Fitting a nanobody to a lytic polysaccharide monooxygenase

The target is AA9 family lytic polysaccharide monooxygenase A, from a family of copper enzymes that cleave polysaccharides by oxidation. Its site consists of two loops, one small-sided and polar, the other aromatic and hydrophobic.

Target sequence: MKLTTSVALLAAAGAQAHYTFPQTDINGQLSGEWVTIRETTNHYSHGPVTDVTSDQIRCYELNPGTPAPQIATVQAGGTVTFTVDPSIQHPGPLQFYMAKAPSGQTAATFQGTGNVWFKIYEDGPSGLGTSNITWPSSGKTEVSVKIPSCIAPGDYLLRVEHIALHSASTVGGAQFYLACAQLTVTGGTGTLNTGELVAFPGAYSATDPGILFQLYWPIPTSYTNPGPAPVSC

Starting nanobody: QVQLVESGGGLVQPGGSLRLSCAASGSSLRDYFIGWYRQAPGEQRESVASMSPKGDTAYADSVKGRFTISRDNAKNTVALQMNSLKPEDTAVYYCHAFTISEDGANRYWGQGTQVTVSS

The predicted pose of the binder on its target:
């Protein structure tokens, strides 16, 4: 996505180059803003996390320990959609992680600390080595993920993450736009192998090849998504 | 604003050589990343050779050792010396220049010059 022709007008659009994930949509039921998603530190500014060692990399919570007002219900195999305000405006991958609340906790009380996270979705670029490298999430005003049909039923945090790579050529230059939705998942078979569980912070290094990344020159011929491989049924 | 015009394409036999040139106008290329891309029919435009403002170079694996990119800041030109040409090198070759700003890359392209390698 190219922003060059609108720079003067886009002093305001420079602010619009930043984005949030404020609402869920499940089965056509659109939530209010920050009703099912924990309000993020960037709720007003729309700016990114850049320090992968900060607690903000987990859920970007404005008020740590304060849940969103509601927990959304979704069936295993169902789709959760996040709105994007205003849109994904930078090249980079979209990833989704889940973490299951332990016995005695709900999606509202669970903090997501420790090695509890598993990845359920990632996308990546097409056209590497060419003049037309494309990223599937670019320009989207909503993003969606299917909950694994074989997941164990229960309460979960669902972490949406877009990594903006336009400034990622230096350490600390990658920009993370993320939020956590509070879910109750019903109907799953409970046979999902979650693979390696990771922690946020912990899963990422500022020097990972998918985080410290030369997007523009030399033209990239490969991309390795940060974090573990996504799990599947 | 930079305008780029390529020259030097043509028909050449396998094993032959060709030198492409790209003249820039409107702005100096001194602070630009510069390069050559090529596109065969039905294919995406792929990077062939490029150079940073500092003079560091990068080449596609398929052309390493055979092609050499150079720039002449005084003449505001970019060149691609192509040796040991193969039929697989047949394509339209595009001169490319860009800068990187806070909002991404500002990219400029020439209109292309045809290179045909045929026995």
């Amino acid at each position: 996505m190219k922003l060059t022709t609108s720079v003067a007008l886009l002093a305001a659009a420079g602010a619009q180059a930043h984005y949030t994930f404020p609402q869920t949509d499940i089965n056509g039921q659109l939530s209010g803003e920050w009703v099912t998603i924990r309000e993020t530190t960037n709720h007003y500014s729309h700016g990114p996390v850049t320090d992968v060692t900060s607690d903000q990399i987990r859920c970007y919570e404005l008020n740590p320990g304060t849940p969103a007002p509601q927990i959304a219900t979704v069936q295993a195999g169902g789709t959760v959609t996040f709105t994007v305000d205003p849109s994904i405006q930078h090249p980079g991958p979209l990833q989704f992680y889940m973490a299951k609340a332990p016995s005695g906790q709900t999606a509202a009380t669970f903090q997501g600390t420790g090695n509890v996270w598993f990845k359920i979705y990632e996308d990546g670029p097409s056209g590497l080595g060419t003049s037309n490298i494309t990223w599937p999430s670019s320009g989207k005003t909503e993003v969606s993920v299917k909950i694994p049909s074989c997941i164990a039923p229960g309460d979960y945090l669902l972490r949406v993450e877009h990594i903006a790579l336009h400034s990622a050529s230096t350490v600390g230059g990658a920009q993370f736009y993320l939020a956590c939705a509070q879910l109750t998942v019903t109907g799953g078979t409970g046979t999902l192998n979650t693979g390696e569980l990771v922690a946020f912070p912990g899963a990422y290094s500022a020097t990972d090849p998918g985080i410290l990344f030369q997007l523009y020159w030399p033209i990239p011929t490969s991309y390795t998504n940060p974090g573990p491989a996504p799990v599947s049924c | 604003q930079v305008q780029l015009v390529e020259s030097g394409g043509g028909l050449v036999q396998p094993g032959g050589s060709l030198r492409l040139s790209c003249a820039a106008s409107g702005s100096s290329l001194r602070d630009y990343f510069i390069g050559w891309y090529r596109q065969a029919p039905g294919e995406q435009r792929e990077s062939v050779a490029s150079m940073s403002p500092k003079g560091d170079t990068a080449y596609a694996d398929s052309v390493k050792g055979r092609f050499t990119i150079s720039r002449d800041n005084a003449k505001n030109t970019v060149a691609l010396q192509m040796n040991s040409l193969k039929p697989e090198d047949t394509a339209v070759y595009y001169c490319h220049a860009f800068t990187i700003s806070e909002d991404g890359a500002n990219r400029y392209w020439g209109q292309g010059t045809q290179v045909t390698v045929s026995s």

Every structure and outcome here comes from computer prediction, with nothing measured at the bench. Residues are numbered sequentially along each chain, without an antibody numbering scheme.

At the start, the nanobody's framework meets target Gly129, Thr130, Ser131 and Ile219, while its three binding loops, the CDRs, gather around target Tyr216, Trp217 and Pro218. Each step makes substitutions in the current lead, the best nanobody so far, and is judged against it.

Step 1 combines S52Y, I100M and D103V. Binder Ser52 in CDR2 rests against target Trp217; in CDR3, Ile100 meets target Tyr216 and Asp103 has no steady contact. Predicted affinity falls sharply, and the nanobody cannot be placed with confidence. Tyrosine may crowd the tryptophan, though the other changes could contribute.

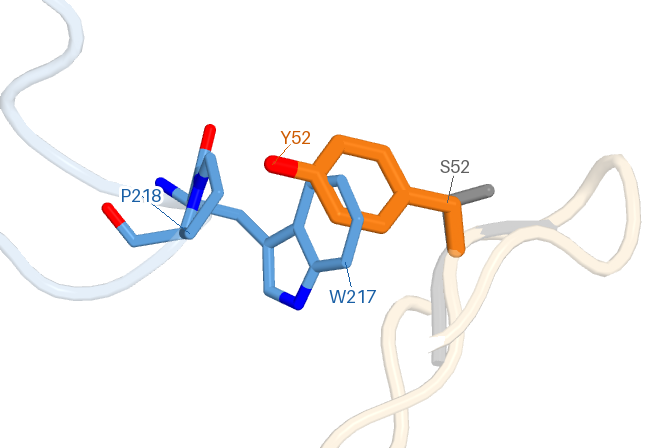
S52Y overlaid on the lead's pose near target Trp217 and Pro218, with the old side chain gray, the new one orange and target residues blue. The close-ups each come from a single predicted structure, whose polar contacts are dashed; only those that persist from model to model count as bonds in the text.

Step 2 tries S52Y with T57P and E102D. Besides Ser52 on target Trp217, this alters binder Thr57 and Glu102, which graze target Trp217 and His166 respectively. The variant is expected to be a much weaker binder, with no reliable pose. Suspicion falls on the repeated tyrosine, but neither step isolates it.

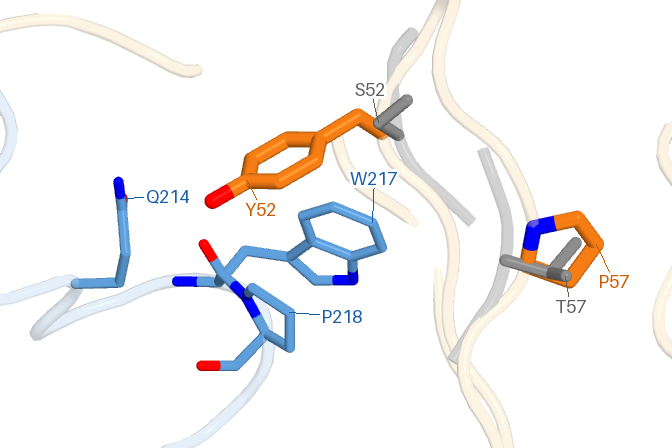
S52Y and T57P overlaid on the lead's pose near target Gln214, Trp217 and Pro218.

Step 3 makes T57L and I100V, changing the threonine that brushes target Trp217 and the isoleucine against target Tyr216. The pair is predicted to weaken binding, and its placement is uncertain. Valine, one carbon smaller than isoleucine, may cover less of the tyrosine ring.

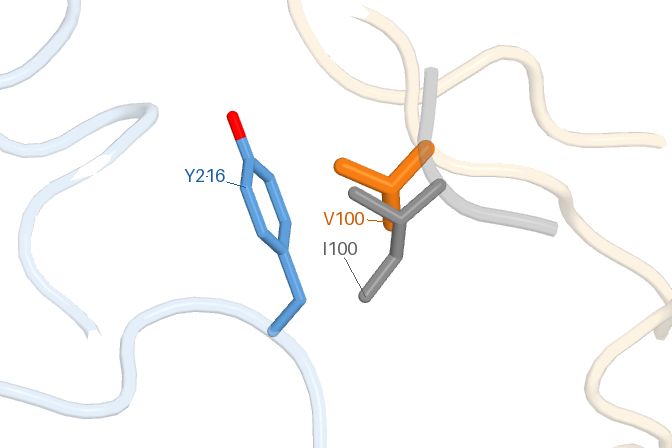
I100V beside target Tyr216.

Step 4 pairs I34V with S52N. Binder Ile34 in CDR1 has no steady target contact, while Ser52 lies on target Trp217. Predicted affinity rises, and this becomes the current lead. Asn52 keeps the tryptophan contact and Val34 stays off the target. A compact amide may suit the ring, or valine may adjust the nanobody's core; the contacts do not settle it.

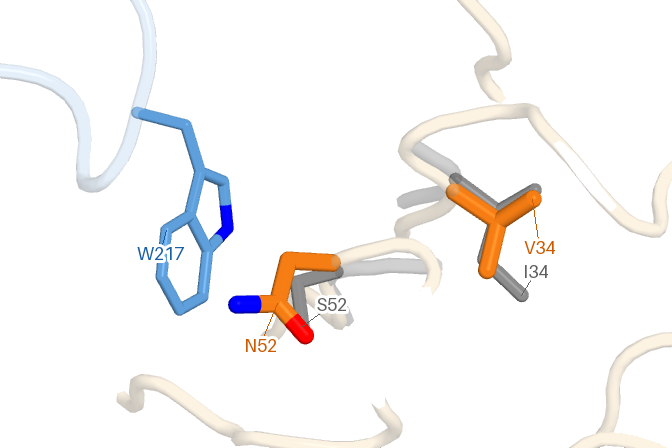
S52N and I34V with target Trp217.

Step 5 brings F33L, N52T, A58Y and G104A. Binder Phe33, Asn52 and Ala58 all touch target Trp217, Ala58 also meets target Pro218, and Gly104 skims target Tyr216. The set is computed to be highly unfavorable, and no dependable pose emerges. Removing one ring and adding another elsewhere plausibly distorts the space around the tryptophan.

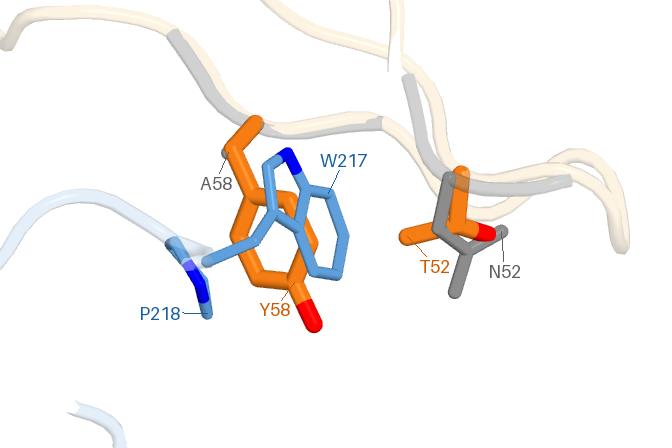
A58Y and N52T overlaid on the lead's pose near target Trp217 and Pro218.

Step 6 tests N52H, D103K and G104T. Binder Asn52 contacts target Trp217, Asp103 has no regular partner, and Gly104 just reaches target Tyr216. By the model, the variant is far less likely to bind. Its contacts are unresolved, but histidine may be too bulky, and losing glycine may restrict CDR3.

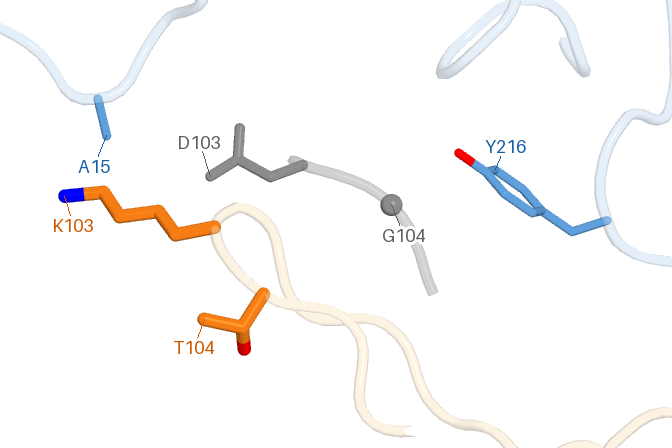
D103K and G104T overlaid on the lead's pose with target Ala15 and Tyr216.

Step 7 introduces A58K and E102M. Binder Ala58 sits against target Trp217 and Pro218, and Glu102 lightly touches target His166. Predicted affinity drops steeply, leaving no trustworthy pose. A long, charged lysine may fit poorly where a methyl group met two rings.

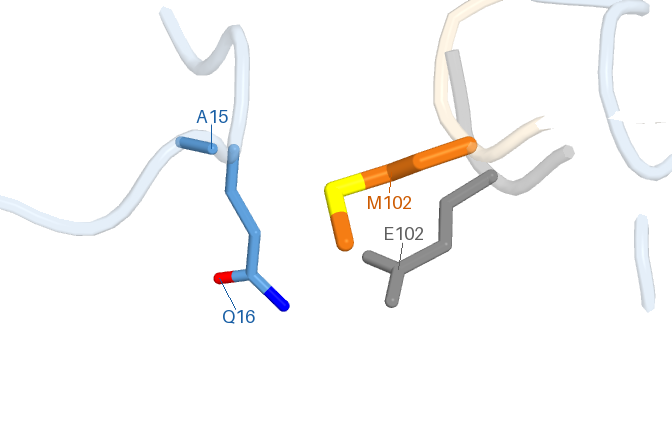
E102M overlaid on the lead's pose with target Ala15 and Gln16.

Step 8 combines F33Y, I100L and E102P. Binder Phe33 lies on target Trp217 and Ile100 on target Tyr216, while Glu102 grazes target His166. The trio is predicted to strengthen binding and is carried forward. Tyr33 and Leu100 keep their partners, and Pro102 brushes target His166 and Ser167. The conservative swaps may refine the packing while proline steadies CDR3, but their shares cannot be separated.

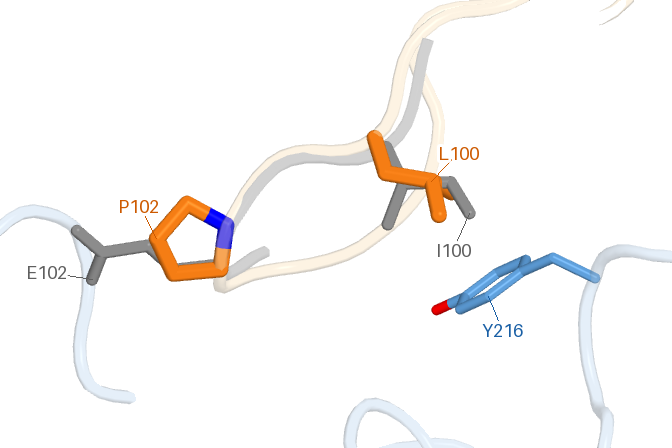
E102P and I100L with target Tyr216.

Step 9 makes D56E, A58S, A105P and R107H. In the current lead, Asp56 only skims target Trp217, and Ala58 meets target Trp217 and Pro218. Binder Ala105 rests on target Tyr216, which Arg107 grazes. The result is expected to be a stronger binder and takes over as the current lead. Glu56 still skims the tryptophan, Ser58 keeps just the proline contact, Pro105 lies on the tyrosine, and His107 has no steady contact. No new partner explains the gain, though a stiffer CDR3 might.

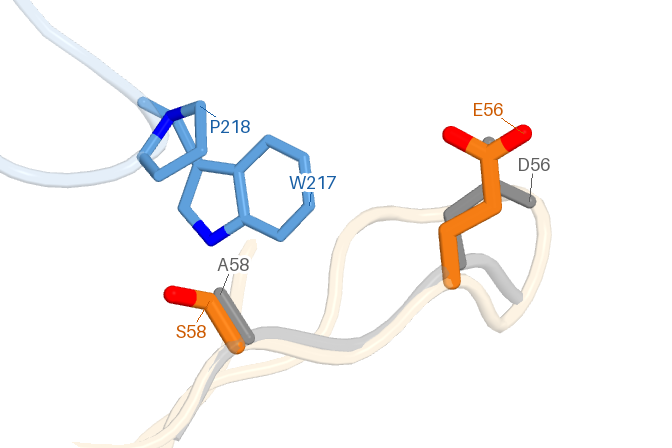
A58S and D56E beside target Trp217 and Pro218.

Step 10 tries S50T, T57P and S58D. Binder Ser50 both hydrogen-bonds to and lies against target Trp217, Thr57 brushes that residue, and Ser58 touches target Pro218. Binding is predicted to weaken greatly, with no clear placement. Threonine could disturb the hydrogen bond, proline could strain the backbone, and aspartate puts charge beside a nonpolar ring.

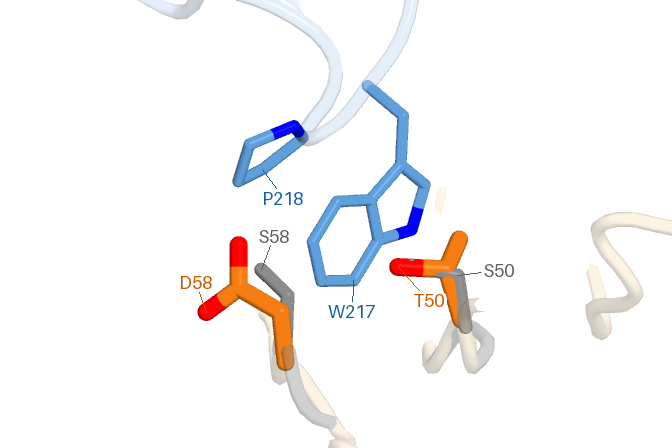
S50T and S58D overlaid on the lead's pose near target Trp217 and Pro218.

Step 11 brings Y33L, N52F, S58G and P105L. Binder Tyr33 and Asn52 contact target Trp217, Ser58 meets target Pro218, and Pro105 meets target Tyr216. Predicted affinity plunges and the pose becomes uncertain. Reshaping so much of the surface facing the aromatic loop probably spoils the fit.

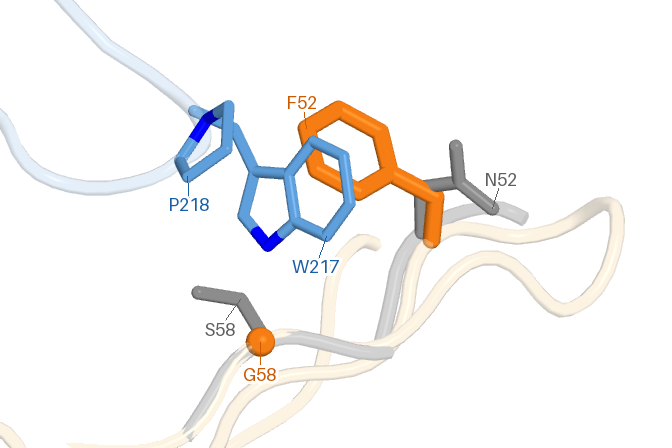
N52F and S58G overlaid on the lead's pose near target Trp217 and Pro218.

Step 12 tests Y33T, S50N and F98D. Binder Tyr33 and the hydrogen-bonding Ser50 engage target Trp217, while Phe98 lies against target Tyr216. This is computed to be strongly unfavorable, and no reliable contacts can be read. Trading two aromatic rings for small polar or charged groups likely strips away hydrophobic packing.

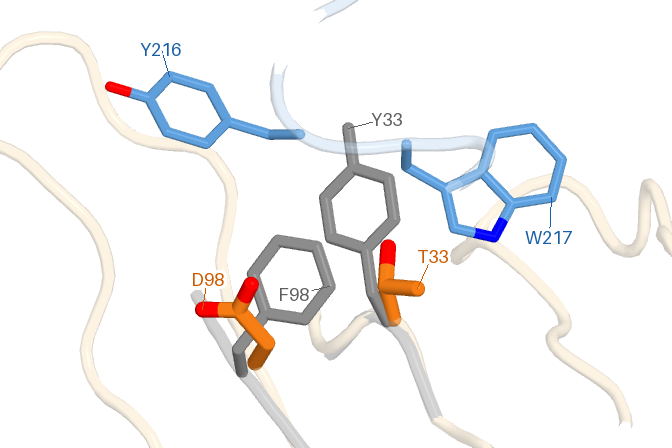
F98D and Y33T overlaid on the lead's pose near target Tyr216 and Trp217.

Step 13 combines N52D, T57P and F98L. Binder Asn52 rests on target Trp217, Thr57 grazes it, and Phe98 meets target Tyr216. The model finds binding much less likely and offers no firm pose. Charge beside the tryptophan, a constrained backbone and the lost ring are all possible causes.

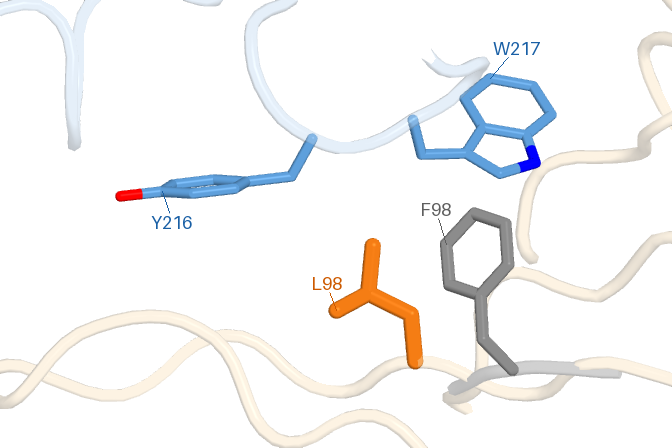
F98L beside target Tyr216 and Trp217.

Step 14 makes S50L and N52L, replacing two polar binder residues that touch target Trp217. Predicted affinity falls a long way, and the placement is unresolved. Leucine's side chain cannot hydrogen-bond as serine's can and needs more room, which may outweigh any hydrophobic benefit.

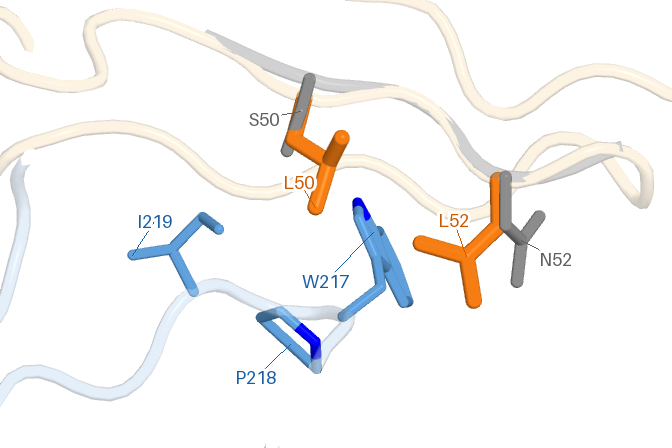
S50L and N52L overlaid on the lead's pose near target Trp217, Pro218 and Ile219.

Step 15 tries S101I, P105A and N106D. Of these CDR3 residues, only Pro105 has a steady contact, with target Tyr216. Predicted affinity is essentially unchanged, so the current lead stays. Ala105 keeps that contact, and the other two remain off the target. Unless effects cancel, proline is not essential here.

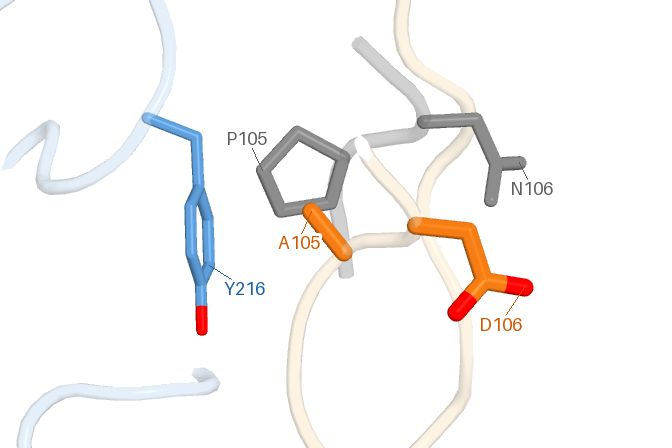
P105A and N106D with target Tyr216.

Step 16 pairs Y33A with L100R, where binder Tyr33 meets target Trp217 and Leu100 meets target Tyr216. The variant is expected to be a far weaker binder and has no dependable pose. Alanine removes a ring and arginine adds charge, probably undermining the packing on both target aromatics.

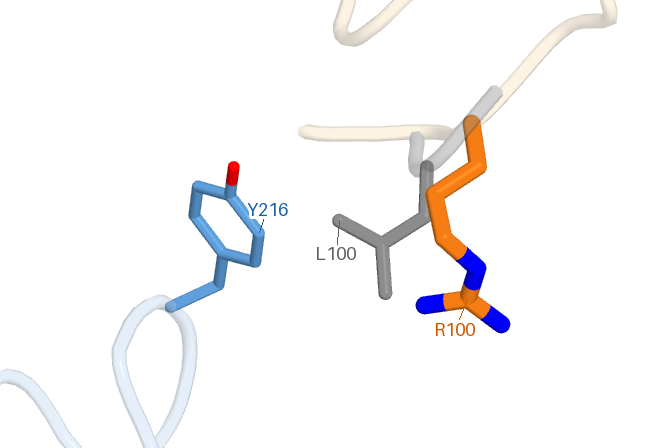
L100R overlaid on the lead's pose near target Tyr216.

The best design is the lead from step 9, carrying F33Y, I34V, S52N, D56E, A58S, I100L, E102P, A105P and R107H. Its predicted binding is far stronger than the starting nanobody's, with moderate confidence in the modelled interface.

Final nanobody: QVQLVESGGGLVQPGGSLRLSCAASGSSLRDYYVGWYRQAPGEQRESVASMNPKGETSYADSVKGRFTISRDNAKNTVALQMNSLKPEDTAVYYCHAFTLSPDGPNHYWGQGTQVTVSS

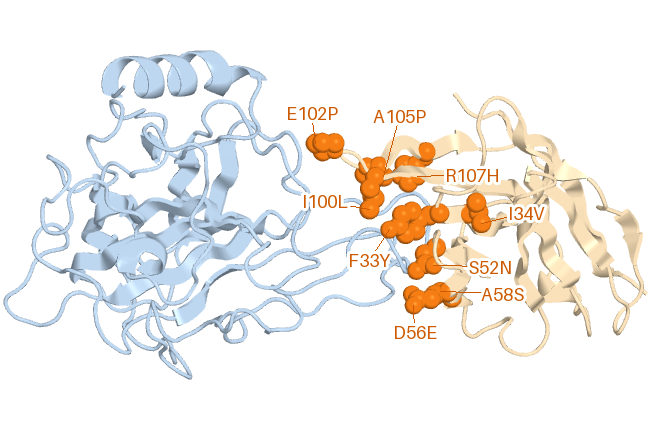
The final complex, with the target pale blue, the nanobody pale orange and the substituted side chains as orange spheres.

The predictions favor a binder that fits closely around target Tyr216 and Trp217. For the tryptophan, they favor an aromatic residue at binder position 33, a small hydrogen-bonding serine at 50, and a compact, neutral asparagine or serine at 52. For the tyrosine, they favor binder Phe98, leucine or isoleucine at 100, and proline or alanine at 105. Serine or alanine at binder position 58 suits target Pro218.

The framework contacts, never varied here, supply the rest. Binder Arg45 and Ser47 form backbone hydrogen bonds with target Ser131 and Gly129 respectively, and Ser47 also meets target Ile219. Binder Tyr37 and Trp109 lie against target Ser131, and Gln44 against target Thr130.

The predictions disfavor designs with bulky side chains at binder positions 50, 52 or 58, a lost ring at 33 or 98, proline at 57, or charge at 52, 58, 98 or 100. Since every substitution came with others, each of these preferences is an inference from combinations.